# Shaping a nanobody against the bacterial protein CEPID_06110

The starting design is a 124-residue nanobody modelled against the bacterial UPF0225 protein CEPID_06110.

Target sequence: MNDSDRCPCCSGLSYGECCGRYHRGAAAPTAEALMRSRFSAFATHNADYLLQTWHEDSRPATLGFDDSIEFFRLNILHTTGGGPFDTHGTVEFEAFYRAGGTVGSQRENSSFTKVDGCWIYTQGEFV

Starting design: QVQLVESGGGLVQAGGSLRLSCAASGFTNSFFDMAWFRRAPGKEREFVAAISWSGDKTFYTDSVKGRFTISRDHAKNTVSLQMNSLRPEDTAVYYCAAASPMIVTDSSPNYGYWGQGTRVTVSA

Modelled complex:
């Protein structure tokens, strides 16, 4: 993924001006920004970013990406909390993916909390 | 409604084999990674094996590597666990689980759909 490429999170910005900043160490200011940066990490197979933004209580010891699956679109549907002054938040989204020309999607409602001032993913539920 | 139904459990002597099957239904328009977890009496549920949607990634807990094989059949919408060289410590209720294909993991909270379980008893 090059900084000039379109950001996978569908913000309309380049990767370098959007999720790439968070992947390099800038803190996401909201739960939505963290969710977008994690979607971009799924799309770019950035396991380290996913693990470091994952609450330790639910963090997997190992993870793998299915090379046949391409994530290509993210729609943010609804949020609760997750603002700069909140300590908890949720982000409901629909993620779109394809394999062998077939398109699938999944709606999830992800939960987030602040740990040491940083937004962290806790868990998701299928919707 | 998504449903996962396990079958193939039973009583077997140590050194024997069983094949568990998980039939999935209600997954229209979605792809899923699949896994097996187990719960021994009085213990917490633990990871056994996982397989990505395409089947190209598989993970196993260390105690079953070389003995258990996870596989899937997209035409039948099933996932199987071939369990060979069974030991008494493999005695448990085995659960099938499913998650979105974003990642395949060994972590129980990442799986959103669960079967009711099938009992496996391995006698000494």
């Amino acid at each position: 993924m090059n900084d000039s490429d379109r950001c996978p999170c569908c913000s309309g910005l380049s990767y370098g001006e959007c999720c790439g900043r968070y992947h390099r160490g800038a803190a996401a200011p909201t739960a939505e920004a963290l969710m977008r940066s994690r979607f971009s990490a799924f799309a770019t197979h950035n396991a380290d970013y996913l693990l470091q933004t994952w609450h330790e209580d639910s963090r997997p010891a190992t993870l793998g990406f299915d090379d046949s699956i391409e994530f290509f679109r993210l729609n943010i549907l609804h949020t609760t909390g997750g603002g700069p002054f909140d300590t908890h938040g949720t982000v409901e989204f629909e993620a779109f993916y394809r394999a062998g020309g077939t398109v699938g999607s999944q709606r999830e409602n992800s939960s987030f909390t602040k740990v040491d001032g940083c937004w962290i993913y806790t868990q998701g539920e299928f919707v | 409604q998504v449903q996962l139904v396990e079958s193939g459990g039973g009583l077997v002597q140590a050194g024997g084999s069983l094949r568990l099957s998980c039939a999935a239904s209600g997954f229209t328009n979605s792809f899923f990674d699949m896994a097996w977890f187990r719960r021994a009496p009085g213990k917490e549920r633990e990871f056994v094996a996982a397989i990505s949607w395409s089947g190209d990634k598989t993970f196993y807990t260390d105690s079953v590597k070389g003995r258990f094989t996870i596989s899937r059949d997209h035409a039948k919408n099933t996932v199987s666990l071939q369990m060979n060289s069974l030991r008494p410590e493999d005695t448990a209720v085995y659960y099938c689980a499913a998650a979105s294909p974003m990642i395949v993991t060994d972590s129980s909270p990442n799986y959103g759909y669960w079967g009711q379980g099938t009992r496996v008893t391995v006698s000494a």

Residues are numbered sequentially along each chain, without an antibody scheme. The binder's CDR3 follows the target loop from S58 to F65 and reaches the target's aromatic F42, W54 and F71. CDR1 rests near target I69 and Y97, while CDR2 gathers around target D66. All complexes here are computed, and the binding outcomes drawn from them are predictions rather than measurements.

Each mutant is built on and compared with the reference, meaning the best design so far.

## 1. I103V/V104I/S107N

Binder I103 lies against target F42, W54, L63 and F65, while binder V104 and S107 hydrogen-bond to the target backbone at G64 and S58, respectively. The mutant is predicted to perform better than the starting design and becomes the reference.

Both bonds persist, and the shorter V103 gives up target W54. Binder N29 and K57 gain bonds to the target backbone at S105 and F65, so the benefit may come from a small resettling of the whole binder.

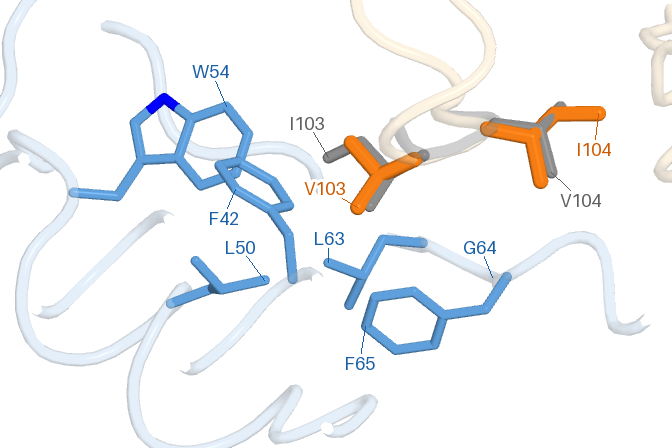
I103V/V104I beside target F42, W54 and L63 to F65, with old side chains gray, new ones orange and target residues blue. Throughout, dashed lines are the polar contacts of just the one model drawn; only those that persist from model to model count as bonds in the text.

## 2. F31G/T105D

Binder F31 nestles among target I69, Y97, A99 and T102, and binder T105 touches target P60. These substitutions make predicted binding far worse.

G31 only grazes target Y97, and CDR1 loses its hydrogen bonds to target S105. D105 still meets target P60. Losing the ring is a plausible cause, though the added charge may contribute.

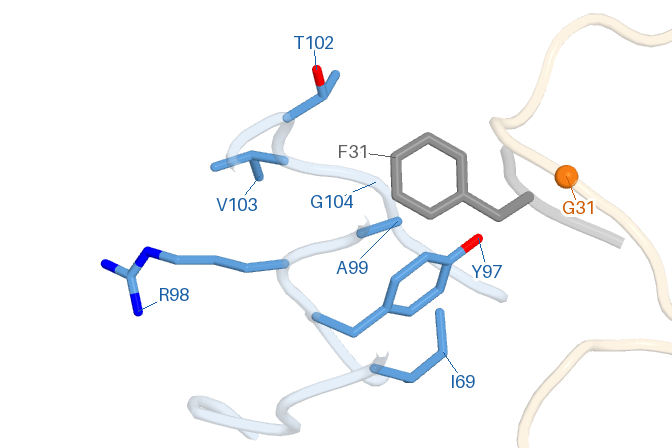
F31G near target I69, Y97, A99 and T102.

## 3. D106I/N107D

Binder D106 hydrogen-bonds to the target backbone at A61 and T62, as binder N107 does at S58. The computed binding outlook is strongly negative.

No reliable bound arrangement emerges. Isoleucine cannot accept the bonds aspartate does, and aspartate cannot donate one as asparagine can, so the hold on this loop probably suffers.

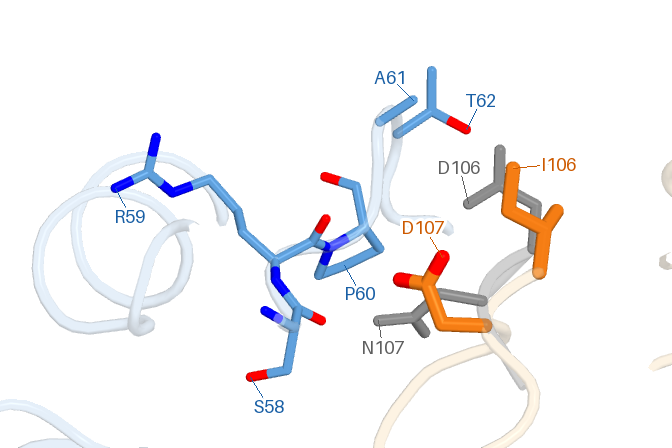
D106I/N107D along target S58 to T62.

## 4. M102F/T105V

Binder M102 contacts target F42 and F71, and binder T105 leans on target P60. With M102F/T105V, predicted binding improves, and both are carried forward.

F102 keeps the methionine's partners and adds target F93, A95, Q106 and E108. V105 stays on target P60, and binder S100 gains a hydrogen bond to target E108. A broad ring likely fills this aromatic pocket better than a flexible chain, although its effect is not separated from the valine's.

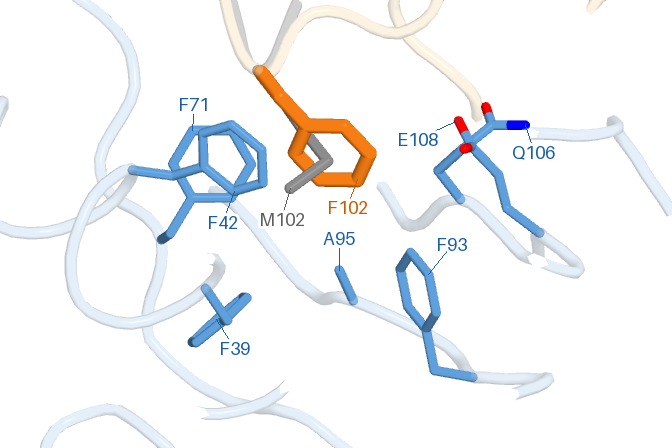
M102F among target F42, F71, F93, A95, Q106 and E108.

## 5. S54K/V103N

Binder S54 hydrogen-bonds to target D66, and binder V103 sits against target F42, W54 and F65. The mutant is expected to engage the target far less tightly than the reference does.

Its placement is too uncertain to assign contacts. Asparagine probably suits the oily patch poorly, and lysine, despite its complementary charge, may be too long to replace the serine's bond.

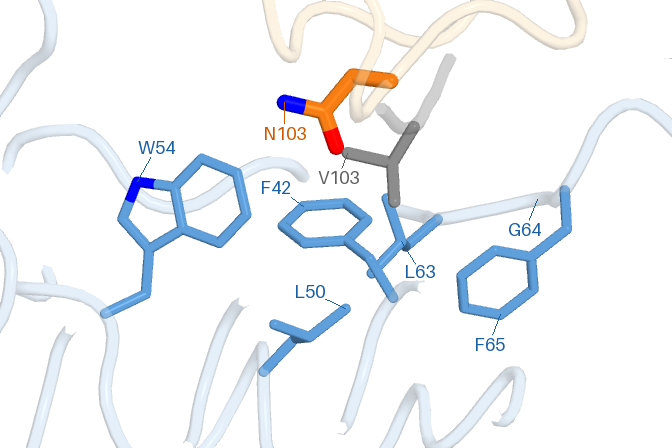
V103N near target F42, W54, L63 and F65.

## 6. F59W/S100Y

Binder F59 covers target L63 and G64, while binder S100 touches target Q106 and F126 and bonds to target E108. Set against the reference, predicted binding comes out far worse.

W59 loses target L63, Y100 loses the bond to target E108, and CDR1's bonds to target S105 disappear. The larger side chains may push the binder out of position.

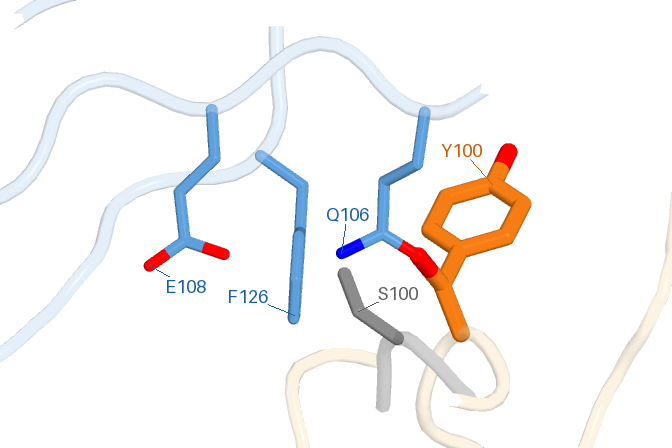
S100Y beside target Q106, E108 and F126.

## 7. S54Y/A99M

Binder S54 bonds to target D66 through both backbone and side chain, and binder A99 just brushes target F126. This mutant is predicted to perform far worse than the reference.

Y54 trades target D66 for target S68, A99 and G100, while M99 gains nothing. Binder W53 also leaves target I69. The new contacts apparently cannot repay the loss of serine's close fit.

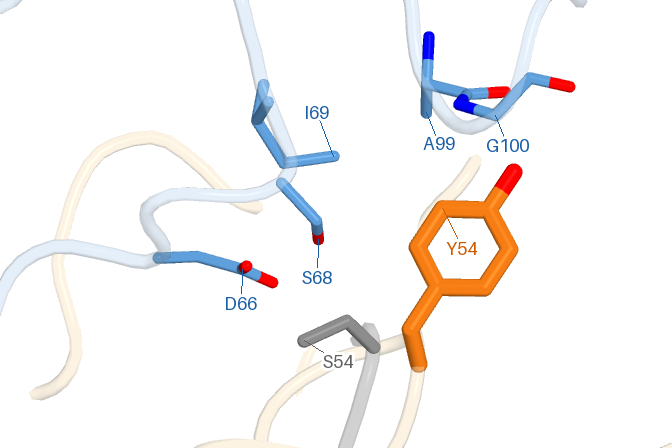
S54Y near target D66, S68, A99 and G100.

## 8. F31Y/S52D/S54E

Binder F31 occupies the patch around target I69 and Y97, and binder S52 and S54 both contact target D66. The substitutions make modelled binding much weaker.

The complex has no dependable geometry. Placing acids beside target D66 probably causes repulsion, and the tyrosine's own effect cannot be judged.

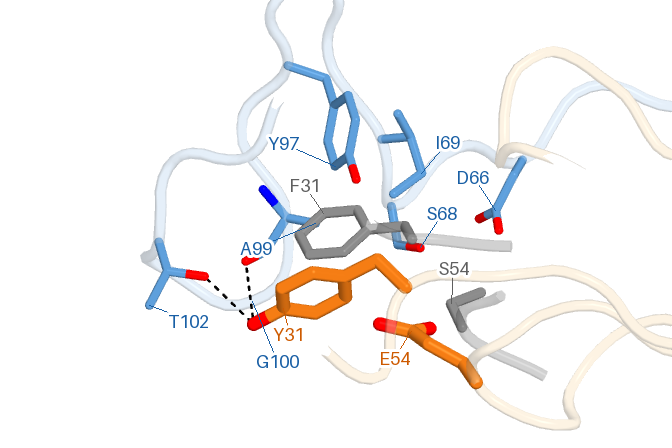
F31Y/S54E near target D66, I69, Y97 and A99.

## 9. S100I/D106G

Binder S100 hydrogen-bonds to target E108, and binder D106 to target A61 and T62. The predicted outlook for binding is very unfavorable.

The mutant cannot be placed with confidence. Both substitutions remove hydrogen-bonding side chains, and glycine may also loosen CDR3.

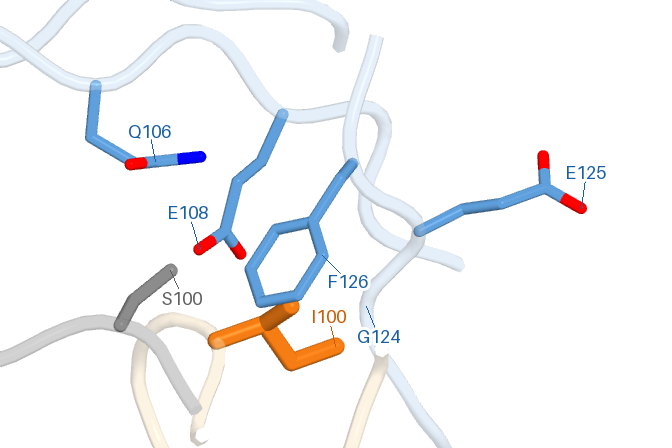
S100I near target Q106, E108 and F126, with the mutant laid onto the reference's pose.

## 10. F102L/V105T

Binder F102 sits in the pocket that includes target F42, F71 and F93, and binder V105 rests on target P60. With F102L/V105T, predicted binding weakens sharply.

L102 retains only target F71, and T105 merely skims the target loop. Leucine is hydrophobic but seems too small to span the pocket, though threonine's return may share the blame.

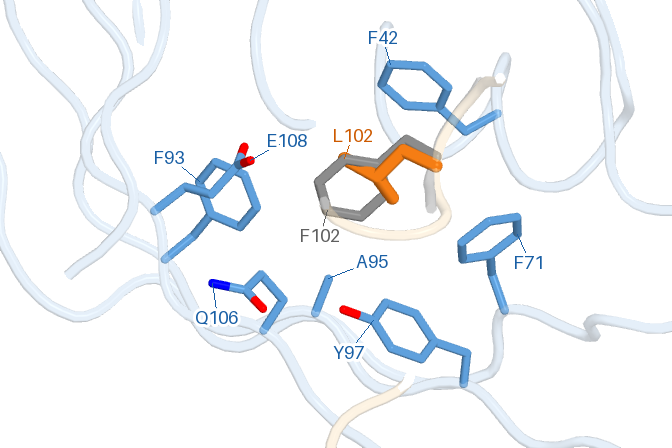
F102L among target F42, F71, F93 and A95.

## 11. P101D/Y113P

Binder P101 lies against target I69 and Y97, and binder Y113 against target F126. The mutant is expected to hold the target less tightly than the reference does.

P113 keeps its partner, but D101 now touches target W54 and bonds to target Y121, and CDR1's contacts rearrange. This suggests a shifted binder, perhaps because aspartate is ill suited to proline's nonpolar site.

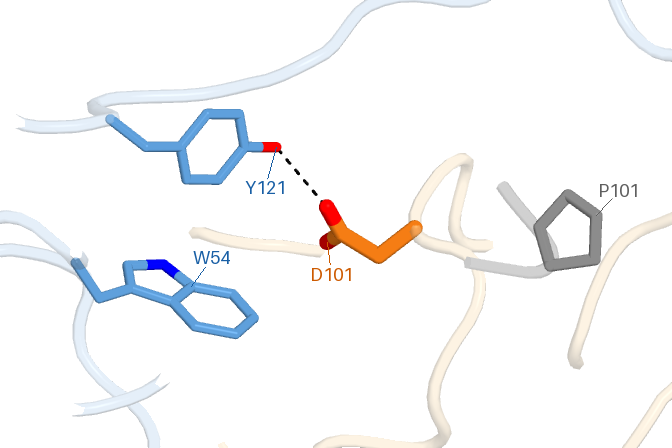
P101D near target W54 and Y121, with the old binder laid onto the new pose.

## 12. S30R/D33N

Binder S30 bonds to the backbone of target S105, while binder D33 sits near the likewise negative target D66. These substitutions make predicted binding better, and the mutant becomes the reference.

R30 lies against target Q106, which also gains a hydrogen bond from binder S100. N33 makes no lasting contact. Relief of charge repulsion is a plausible reason, but the arginine may contribute too.

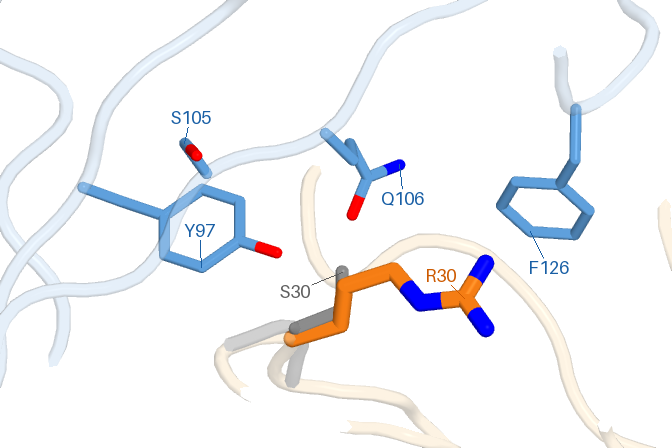
S30R near target Y97, S105, Q106 and F126.

## 13. F31P/N107A

Binder F31 contacts target I69, Y97, R98, A99 and T102, and binder N107 bonds to the target backbone at S58 and R59. The computed binding outlook is negative.

P31 keeps only target I69 and Y97 and loses the backbone hydrogen bond to the latter. A107 touches target P60 without the asparagine's bonds. Either loss could explain the decline.

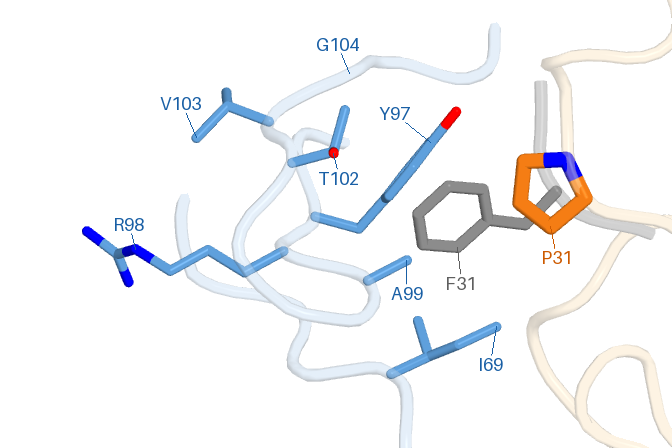
F31P near target I69, Y97, R98, A99 and T102.

## 14. F31V/F102Y

Binder F31 covers the patch around target Y97, and binder F102 meets target F42, F71, F93, A95 and Q106. With F31V/F102Y, modelled binding weakens.

V31 rests only on target Y97, with a backbone bond to target Q106. Y102 keeps most of the pocket and bonds to target E108. The smaller residue at 31 looks the likelier cause, but tyrosine is not tested alone.

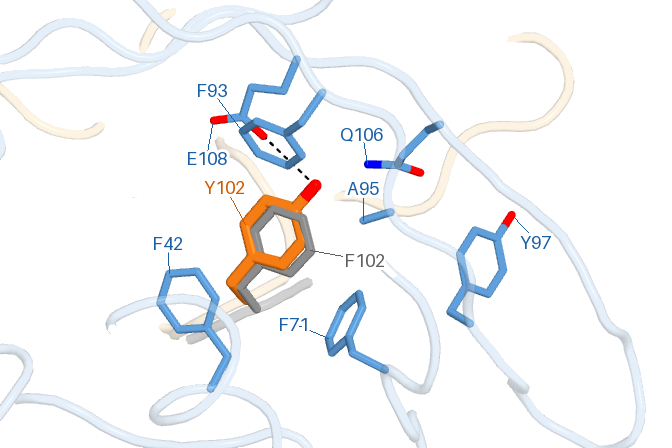
F102Y among target F42, F71, F93, A95 and E108.

## 15. I104S/D106F

Binder I104 pairs backbone to backbone with target G64, and binder D106 bonds to target A61 and T62. The mutant is predicted to engage the target far less tightly than the reference does.

No trustworthy arrangement is found. Serine could in principle keep the backbone pairing, so suspicion falls more on replacing the aspartate with a bulky nonpolar ring.

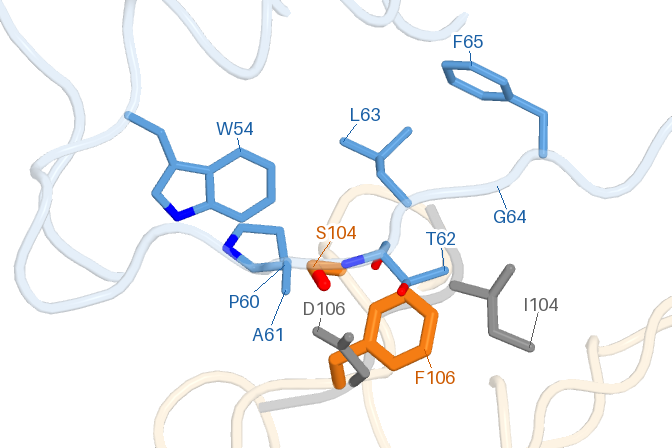
I104S/D106F along target P60 to F65, with the mutant laid onto the reference's pose.

## The final design and what the target wants

The best design is mutant 12, which carries S30R/D33N/M102F/I103V/V104I/T105V/S107N. It is predicted to bind far better than the start, with a confidently modelled interface.

Final design: QVQLVESGGGLVQAGGSLRLSCAASGFTNRFFNMAWFRRAPGKEREFVAAISWSGDKTFYTDSVKGRFTISRDHAKNTVSLQMNSLRPEDTAVYYCAAASPFVIVDNSPNYGYWGQGTRVTVSA

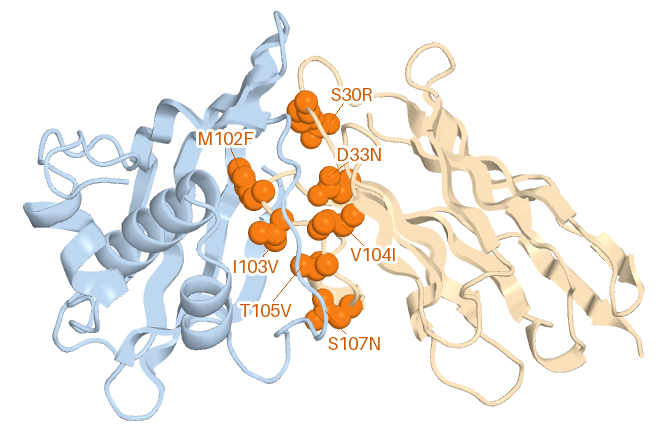
The final complex, with the target pale blue, the binder pale orange and side chains that differ from the start as orange spheres.

Because substitutions always come in groups, preferences at single positions are inferences. The predictions favor a hydrophobic center in CDR3: phenylalanine at binder 102 for the pocket of target F42, F71 and F93, and a compact nonpolar residue at binder 103. Along the target's S58 to G64 loop, they favor hydrogen bonds from binder D106, N107 and the backbone of I104, with binder V105 against target P60.

Around that center, they favor binder F31 and P101 against target Y97, and small serines at binder 54 and 100 to bond with target D66 and E108. Arginine at binder 30 is favored together with neutral asparagine at 33.

The predictions argue against acids near target D66, smaller side chains at binder 31 or 102, bulk at binder 54 or 100, a polar residue at binder 103, and giving up the hydrogen bonds of binder D106.